Target, a DUF1653 domain-containing protein from Rhabditida: MEQLQKAALKVLEEAKRDEELHSVACNMQKQPGRIYHLYQRKDGYRYFSLLCPDEWGKEEKRKEYVASYRLEPDRSWTPTSEIVKRDLQFRSLDAFLKQPPFKIE

Starting design, a 76-residue minibinder: SKSSYEELEEIVQEVLSEAKQLPPEIARAVIRRLGLVLFEFYQKSSPSSSEKEEILLALAKVMRILDREMAKPKAD

The two are predicted to dock like this:
Amino acid sequence: MEQLQKAALKVLEEAKRDEELHSVACNMQKQPGRIYHLYQRKDGYRYFSLLCPDEWGKEEKRKEYVASYRLEPDRSWTPTSEIVKRDLQFRSLDAFLKQPPFKIE
Amino acid sequence: SKSSYEELEEIVQEVLSEAKQLPPEIARAVIRRLGLVLFEFYQKSSPSSSEKEEILLALAKVMRILDREMAKPKAD
């Protein structure tokens, strides 16, 4: 149960991060399924860009870079390092729920 | 003394209670991810264990709650 409790509390931590990420400045309309790169200036100002640090090619951008996320259709944000595992997990859950014990209507 | 069922129920209710304090869109994402966590632990548990059945029941409850939340109309 301790490991399950830790995983459940992480869900709440991710929710607070999702709220914060929705307040981050973005020059464009955010689209589900796209990857956005989070940057933070020295004064604390945070913004999203479609360009990763290598695509910018500027040392300033490498220093400002924080993390990369995919925007999900349910308005949550998935760190890019977790995308493959998270997609496989949800696909497996969806398939499980469609089997007769869970399919009600 | 707490049973494994009571510990599981406390964990589930803690997350659901916190989710109710969040904007509806985020709450639905929290509930969906809680379902994923329960499913992962269901898959890892021993096939013959009573814990596996308890997790399955908790998963079913959480997914029913999610369906109820998804059916609510959006605010204008």

The site is mostly helical. The binder's first two helices meet the target's stretch from Met1 to Glu19, while its second and third meet the stretch from Gln89 to Phe102. The second also reaches target residues Asp74 to Trp77. All structures and outcomes here are computed, not measured. Each trial is built on, and compared with, the best design so far.

Is it true that L36Y/E40L/A60V leaves binding unaffected? No, predicted binding drops. Binder Leu36 lies against target Gln89, Phe90 and Leu93, and tyrosine loses the Leu93 contact. Leucine at binder position 40 cannot make glutamate's hydrogen bond to target Gln89, while Val60 still touches target Phe102. Either loss could matter, and the starting design stays.

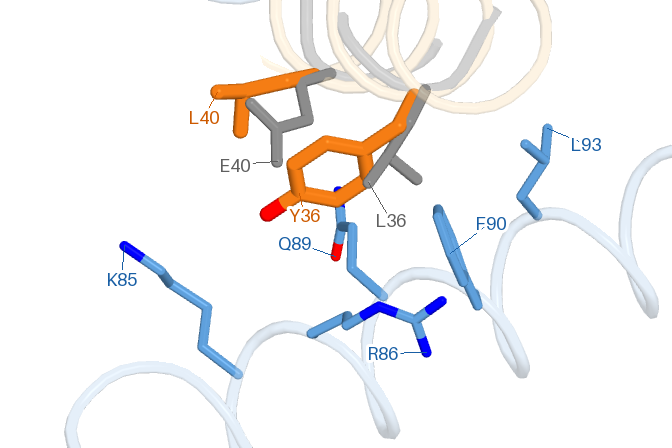
L36Y and E40L near target Gln89, Phe90 and Leu93, with old side chains gray, new ones orange and target residues blue. The close-ups each come from a single predicted structure, whose polar contacts are dashed; some don't hold up in repeat predictions, and the text doesn't count them.

Does E7D/E14T gain or lose affinity? Neither; predicted affinity is about the same. The binder's shorter Asp7 still reaches target Met1, and Thr14 gives up only glancing contacts with target Gln5 and Leu9. Neither substitution is kept.

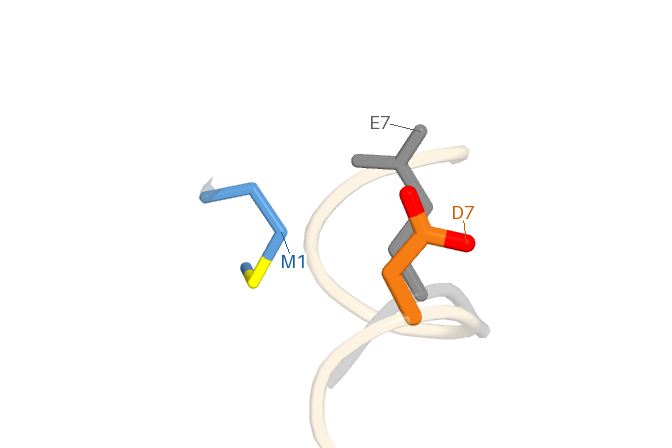
E7D beside target Met1.

Is E14Y/F39Y/E40R a stronger binder, a weaker one, or no different? Stronger, by prediction. The binder's Tyr14 lays a ring against target Leu9 and Leu12, a greasy surface that suits it better than glutamate. Its Tyr39 keeps phenylalanine's packing on target Ser92, Leu93 and Phe96 and adds hydrogen bonds to Ser92. Its Arg40 loses the hydrogen bond to target Gln89. This trial cannot divide the credit, and all three substitutions carry forward.

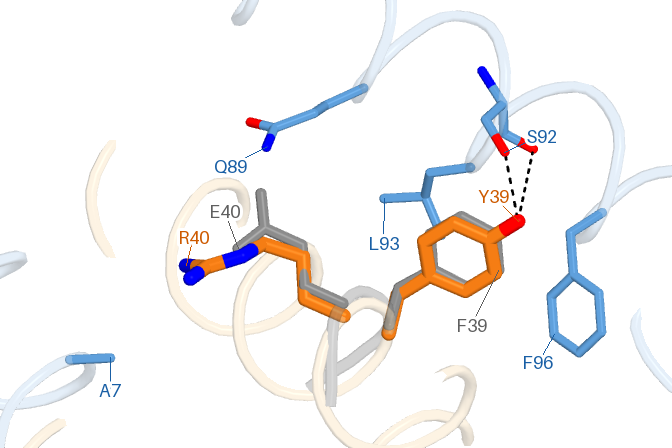
F39Y and E40R with target Ala7, Gln89, Ser92, Leu93 and Phe96.

After R32H/R33P/Q43D, does binding go down? Yes, the prediction is far worse, and the binder can no longer be placed reliably. The substitutions remove binder Arg32's salt bridge to target Asp74 and Arg33's to target Glu14 and Asp18; binder Gln43 only grazed target Ser92. Proline may also disrupt the second helix, though new contacts cannot be read. The variant is dropped.

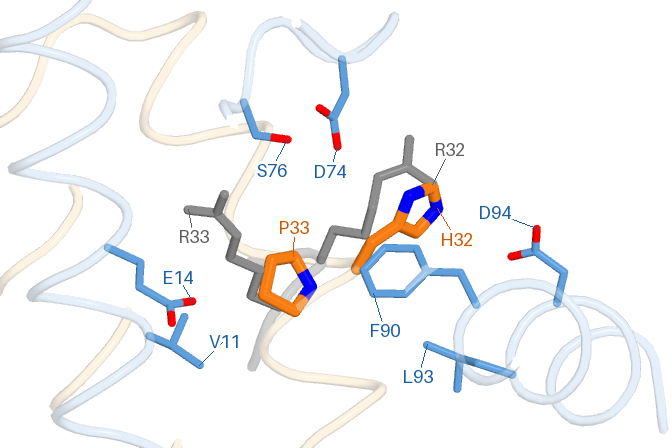
R33P and R32H with target Val11, Glu14, Asp74, Ser76 and Phe90.

Would A29V/Y39F leave binding unaffected? Yes, essentially, in the model. Binder Val29 fits more closely than alanine against target Asp74 and Ser76. Binder Phe39 keeps the ring contacts but loses the hydrogen bonds to target Ser92. The effects may be small or may cancel, and neither substitution is kept.

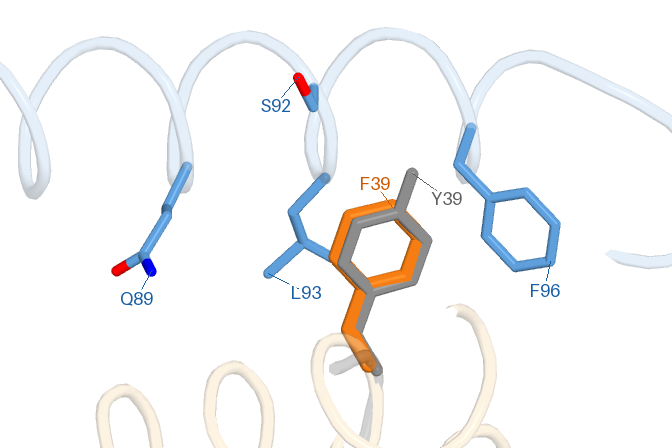
Y39F with target Ser92, Leu93 and Phe96.

Does L22F/R33K gain or lose affinity? It gains predicted affinity. In the binder's loop, Leu22 only brushed the target, whereas Phe22 rests on target Ala15 and Lys16. Binder Lys33 keeps the contact with target Val11 and the salt bridge to Glu14. It gives up arginine's bonds to target Asp18 and the Trp77 backbone, but escapes the like charge of target Arg17. Added packing and reduced repulsion are both plausible causes, and the pair carries forward.

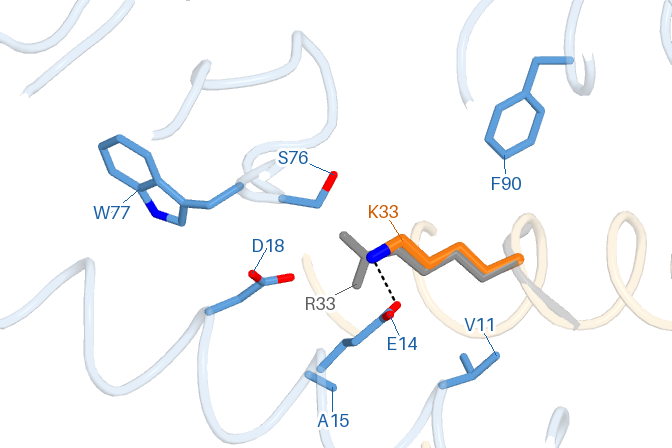
R33K with target Val11, Glu14, Asp18 and Trp77.

Where does E51D/L59D belong: stronger, weaker or unchanged? Weaker, as modelled. Binder Leu59 packs against target Phe96 and Phe102, and aspartate loses both. A charge is probably a poor match for this aromatic patch, although binder Asp51 also pulls back from target Met1. The pair is discarded.

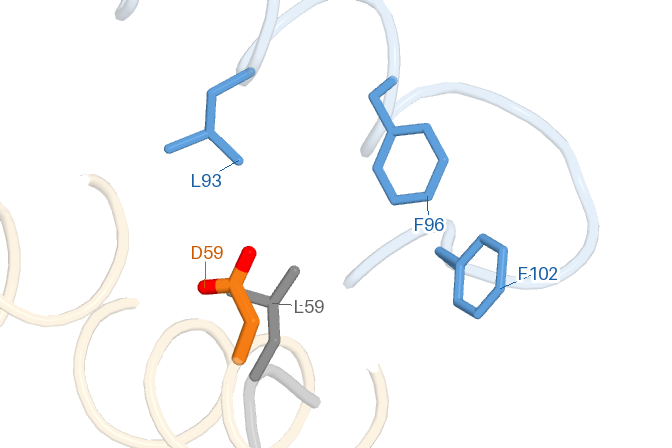
L59D with target Leu93, Phe96 and Phe102.

Does binding fall after S4F/G35M/F41L? No, it is predicted to stay about level. Binder Phe4 gains packing on target Met1, while Met35 only skims target Leu93 and Leu97. Binder Leu41 holds target Leu4 but loses phenylalanine's reach to Gln3 and Ala7. Gains and losses may balance, and nothing is adopted.

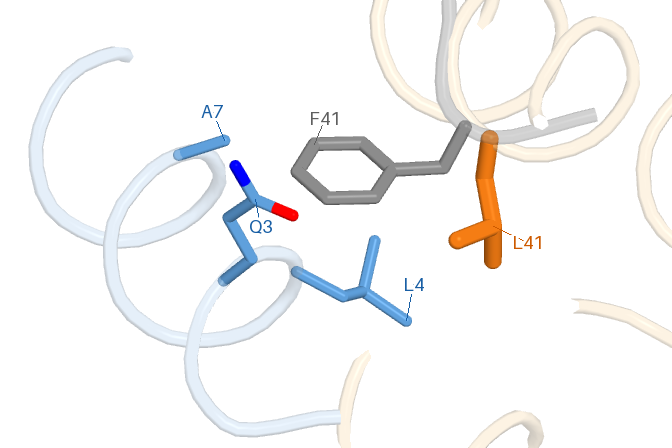
F41L with target Gln3, Leu4 and Ala7.

Is it true that Y39F/R40N/V62A leaves binding unaffected? No, computed binding drops. Binder Phe39 again lacks the hydrogen bonds to target Ser92, while positions 40 and 62 touch the target little or not at all, before or after. Elsewhere, binder Leu8 and Leu38 lose target Leu4. The contacts do not single out a cause, and the variant is set aside.

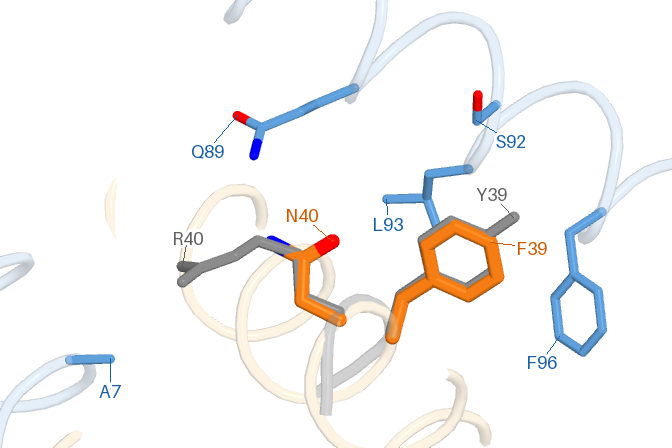
Y39F and R40N with target Ala7, Gln89, Ser92, Leu93 and Phe96.

Does A29V/Y39F gain or lose affinity now that the binder carries Phe22 and Lys33? Neither; the prediction again hardly moves. Binder Val29 adds target Ser76 to alanine's contact with Asp74, and Phe39 packs without hydrogen bonding. The best design so far stands.

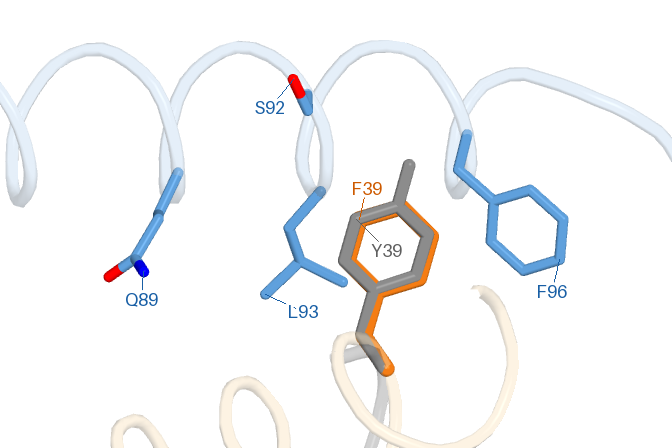
Y39F beside target Gln89, Ser92, Leu93 and Phe96.

Is A29V/Y39F/M63R stronger, weaker or unchanged? About unchanged, by prediction. Binder positions 29 and 39 behave as in the previous trial. Binder Arg63 keeps methionine's contact with target Leu97, reaches Ile104 and hydrogen bonds to the Phe102 backbone. These extra contacts bring no clear benefit, and the variant is not kept.

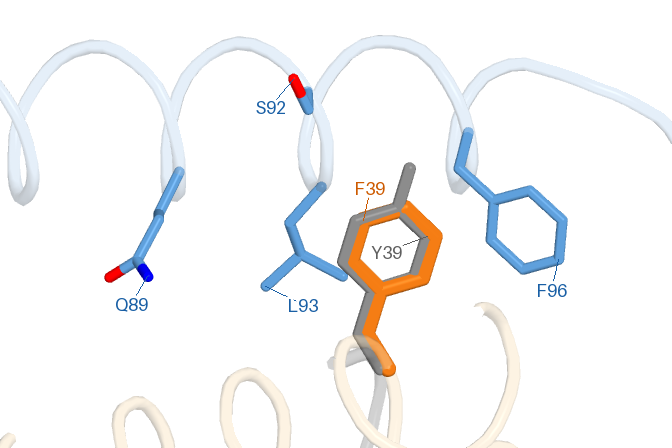
Y39F near target Ser92, Leu93 and Phe96.

After L8F/V30F/L36Y, does binding go down? Yes, predicted binding falls sharply. Binder Phe8 and Tyr36 keep the leucines' target partners, and Phe30 extends from target Val11 to Leu12 and Ala15. However, binder Tyr14 and Val15 lose target Leu12, and Tyr39 loses its bond to the target's Ser92 backbone. Three bulky rings may crowd the interface and displace their neighbors. All are discarded.

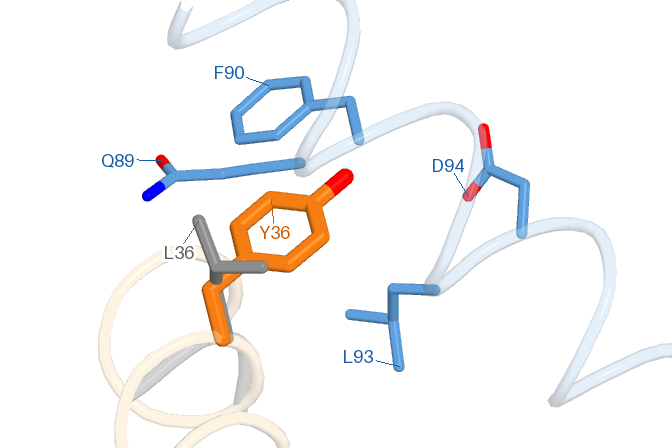
L36Y with target Gln89, Phe90, Leu93 and Asp94.

Would V15A/F22W/A29V leave binding unaffected? No, it is expected to weaken. Binder Val15 packs on target Ala8 and Leu12, and alanine scarcely reaches Leu12. Binder Trp22 adds target Glu19, but nearby Ile26 loses target Ala15; Val29 still touches target Asp74. Lost hydrophobic packing is a likely cause, though no single substitution is isolated. None is kept.

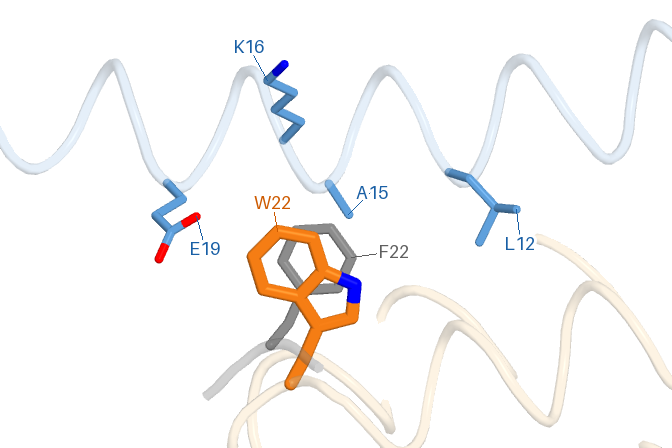
F22W with target Leu12, Ala15, Lys16 and Glu19.

Does Q21K/Y39F gain or lose affinity? Neither, to any clear degree, in the model. Binder position 21 makes no lasting target contact as glutamine or lysine, so this comes close to testing Y39F alone. It suggests that the ring's packing matters more than the hydrogen bonds to target Ser92. The best design so far is retained.

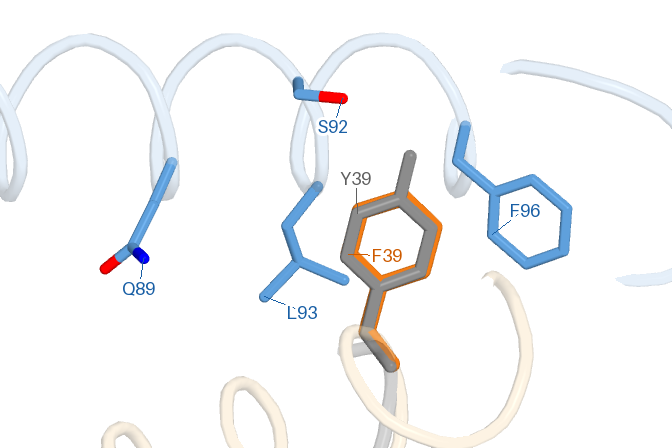
Y39F against target Ser92, Leu93 and Phe96.

Which describes V30I/F41W: stronger, weaker or no change? No appreciable predicted change. Binder Ile30 adds target Leu12 and Ala15 to its Val11 contact, and Trp41 trades target Ala7 for Met1. Meanwhile binder Leu8 and Leu38 lose target Leu4, so packing seems redistributed rather than improved. The pair is not adopted.

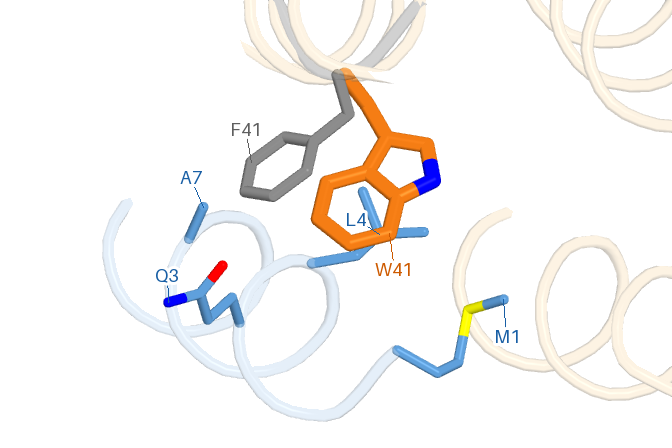
F41W with target Met1, Gln3, Leu4 and Ala7.

Does binding fall after E18Q/F41Y/E51D? No, modelled binding stays roughly level. Binder Gln18 touches target Leu12 as glutamate did, so charge seems unimportant there. Binder Tyr41 keeps only target Leu4, and Asp51 leaves target Met1. That E51D is tolerated here points toward L59D as the cause of the earlier loss. These substitutions are not kept.

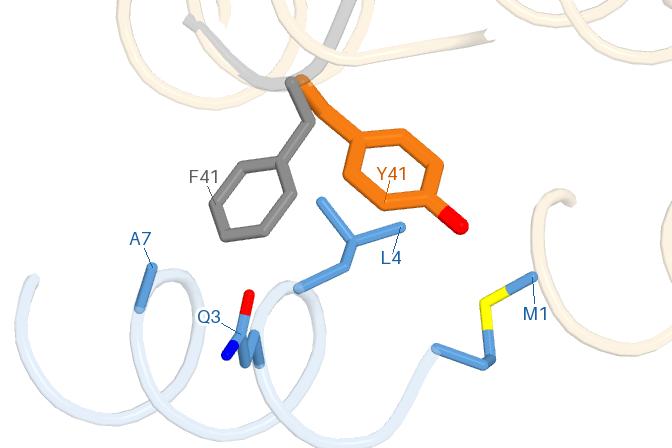
F41Y with target Met1, Gln3, Leu4 and Ala7.

The best design overall carries E14Y/L22F/R33K/F39Y/E40R, and its interface is predicted with confidence: SKSSYEELEEIVQYVLSEAKQFPPEIARAVIRKLGLVLYRFYQKSSPSSSEKEEILLALAKVMRILDREMAKPKAD

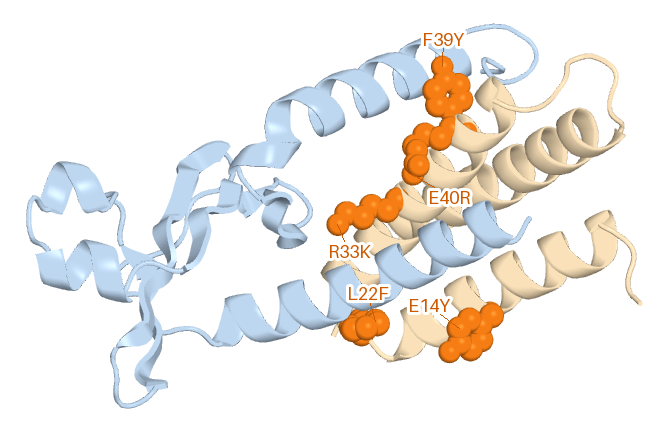
The whole final complex, target pale blue and binder pale orange, with side chains that differ from the start as orange spheres.

The predictions favor hydrophobic coverage of two target surfaces. Along the target's first helix, that means binder Tyr14 on Leu9 and Leu12, Val15 on Ala8 and Leu12, and Phe22 on Ala15 and Lys16. Across target Phe90, Leu93, Phe96 and Phe102, it means leucines at binder positions 36 and 59 and an aromatic ring at 39, with the hydroxyl apparently optional. Positive side chains at binder positions 32 and 33 complement target Asp74 and Glu14, while position 41 accepts several large, mostly nonpolar residues.

Judging from substitutions tested in groups, the predictions disfavor proline in the binder's second helix, a charge at 59, a smaller residue at 15, and added rings at 8, 30 and 36 together.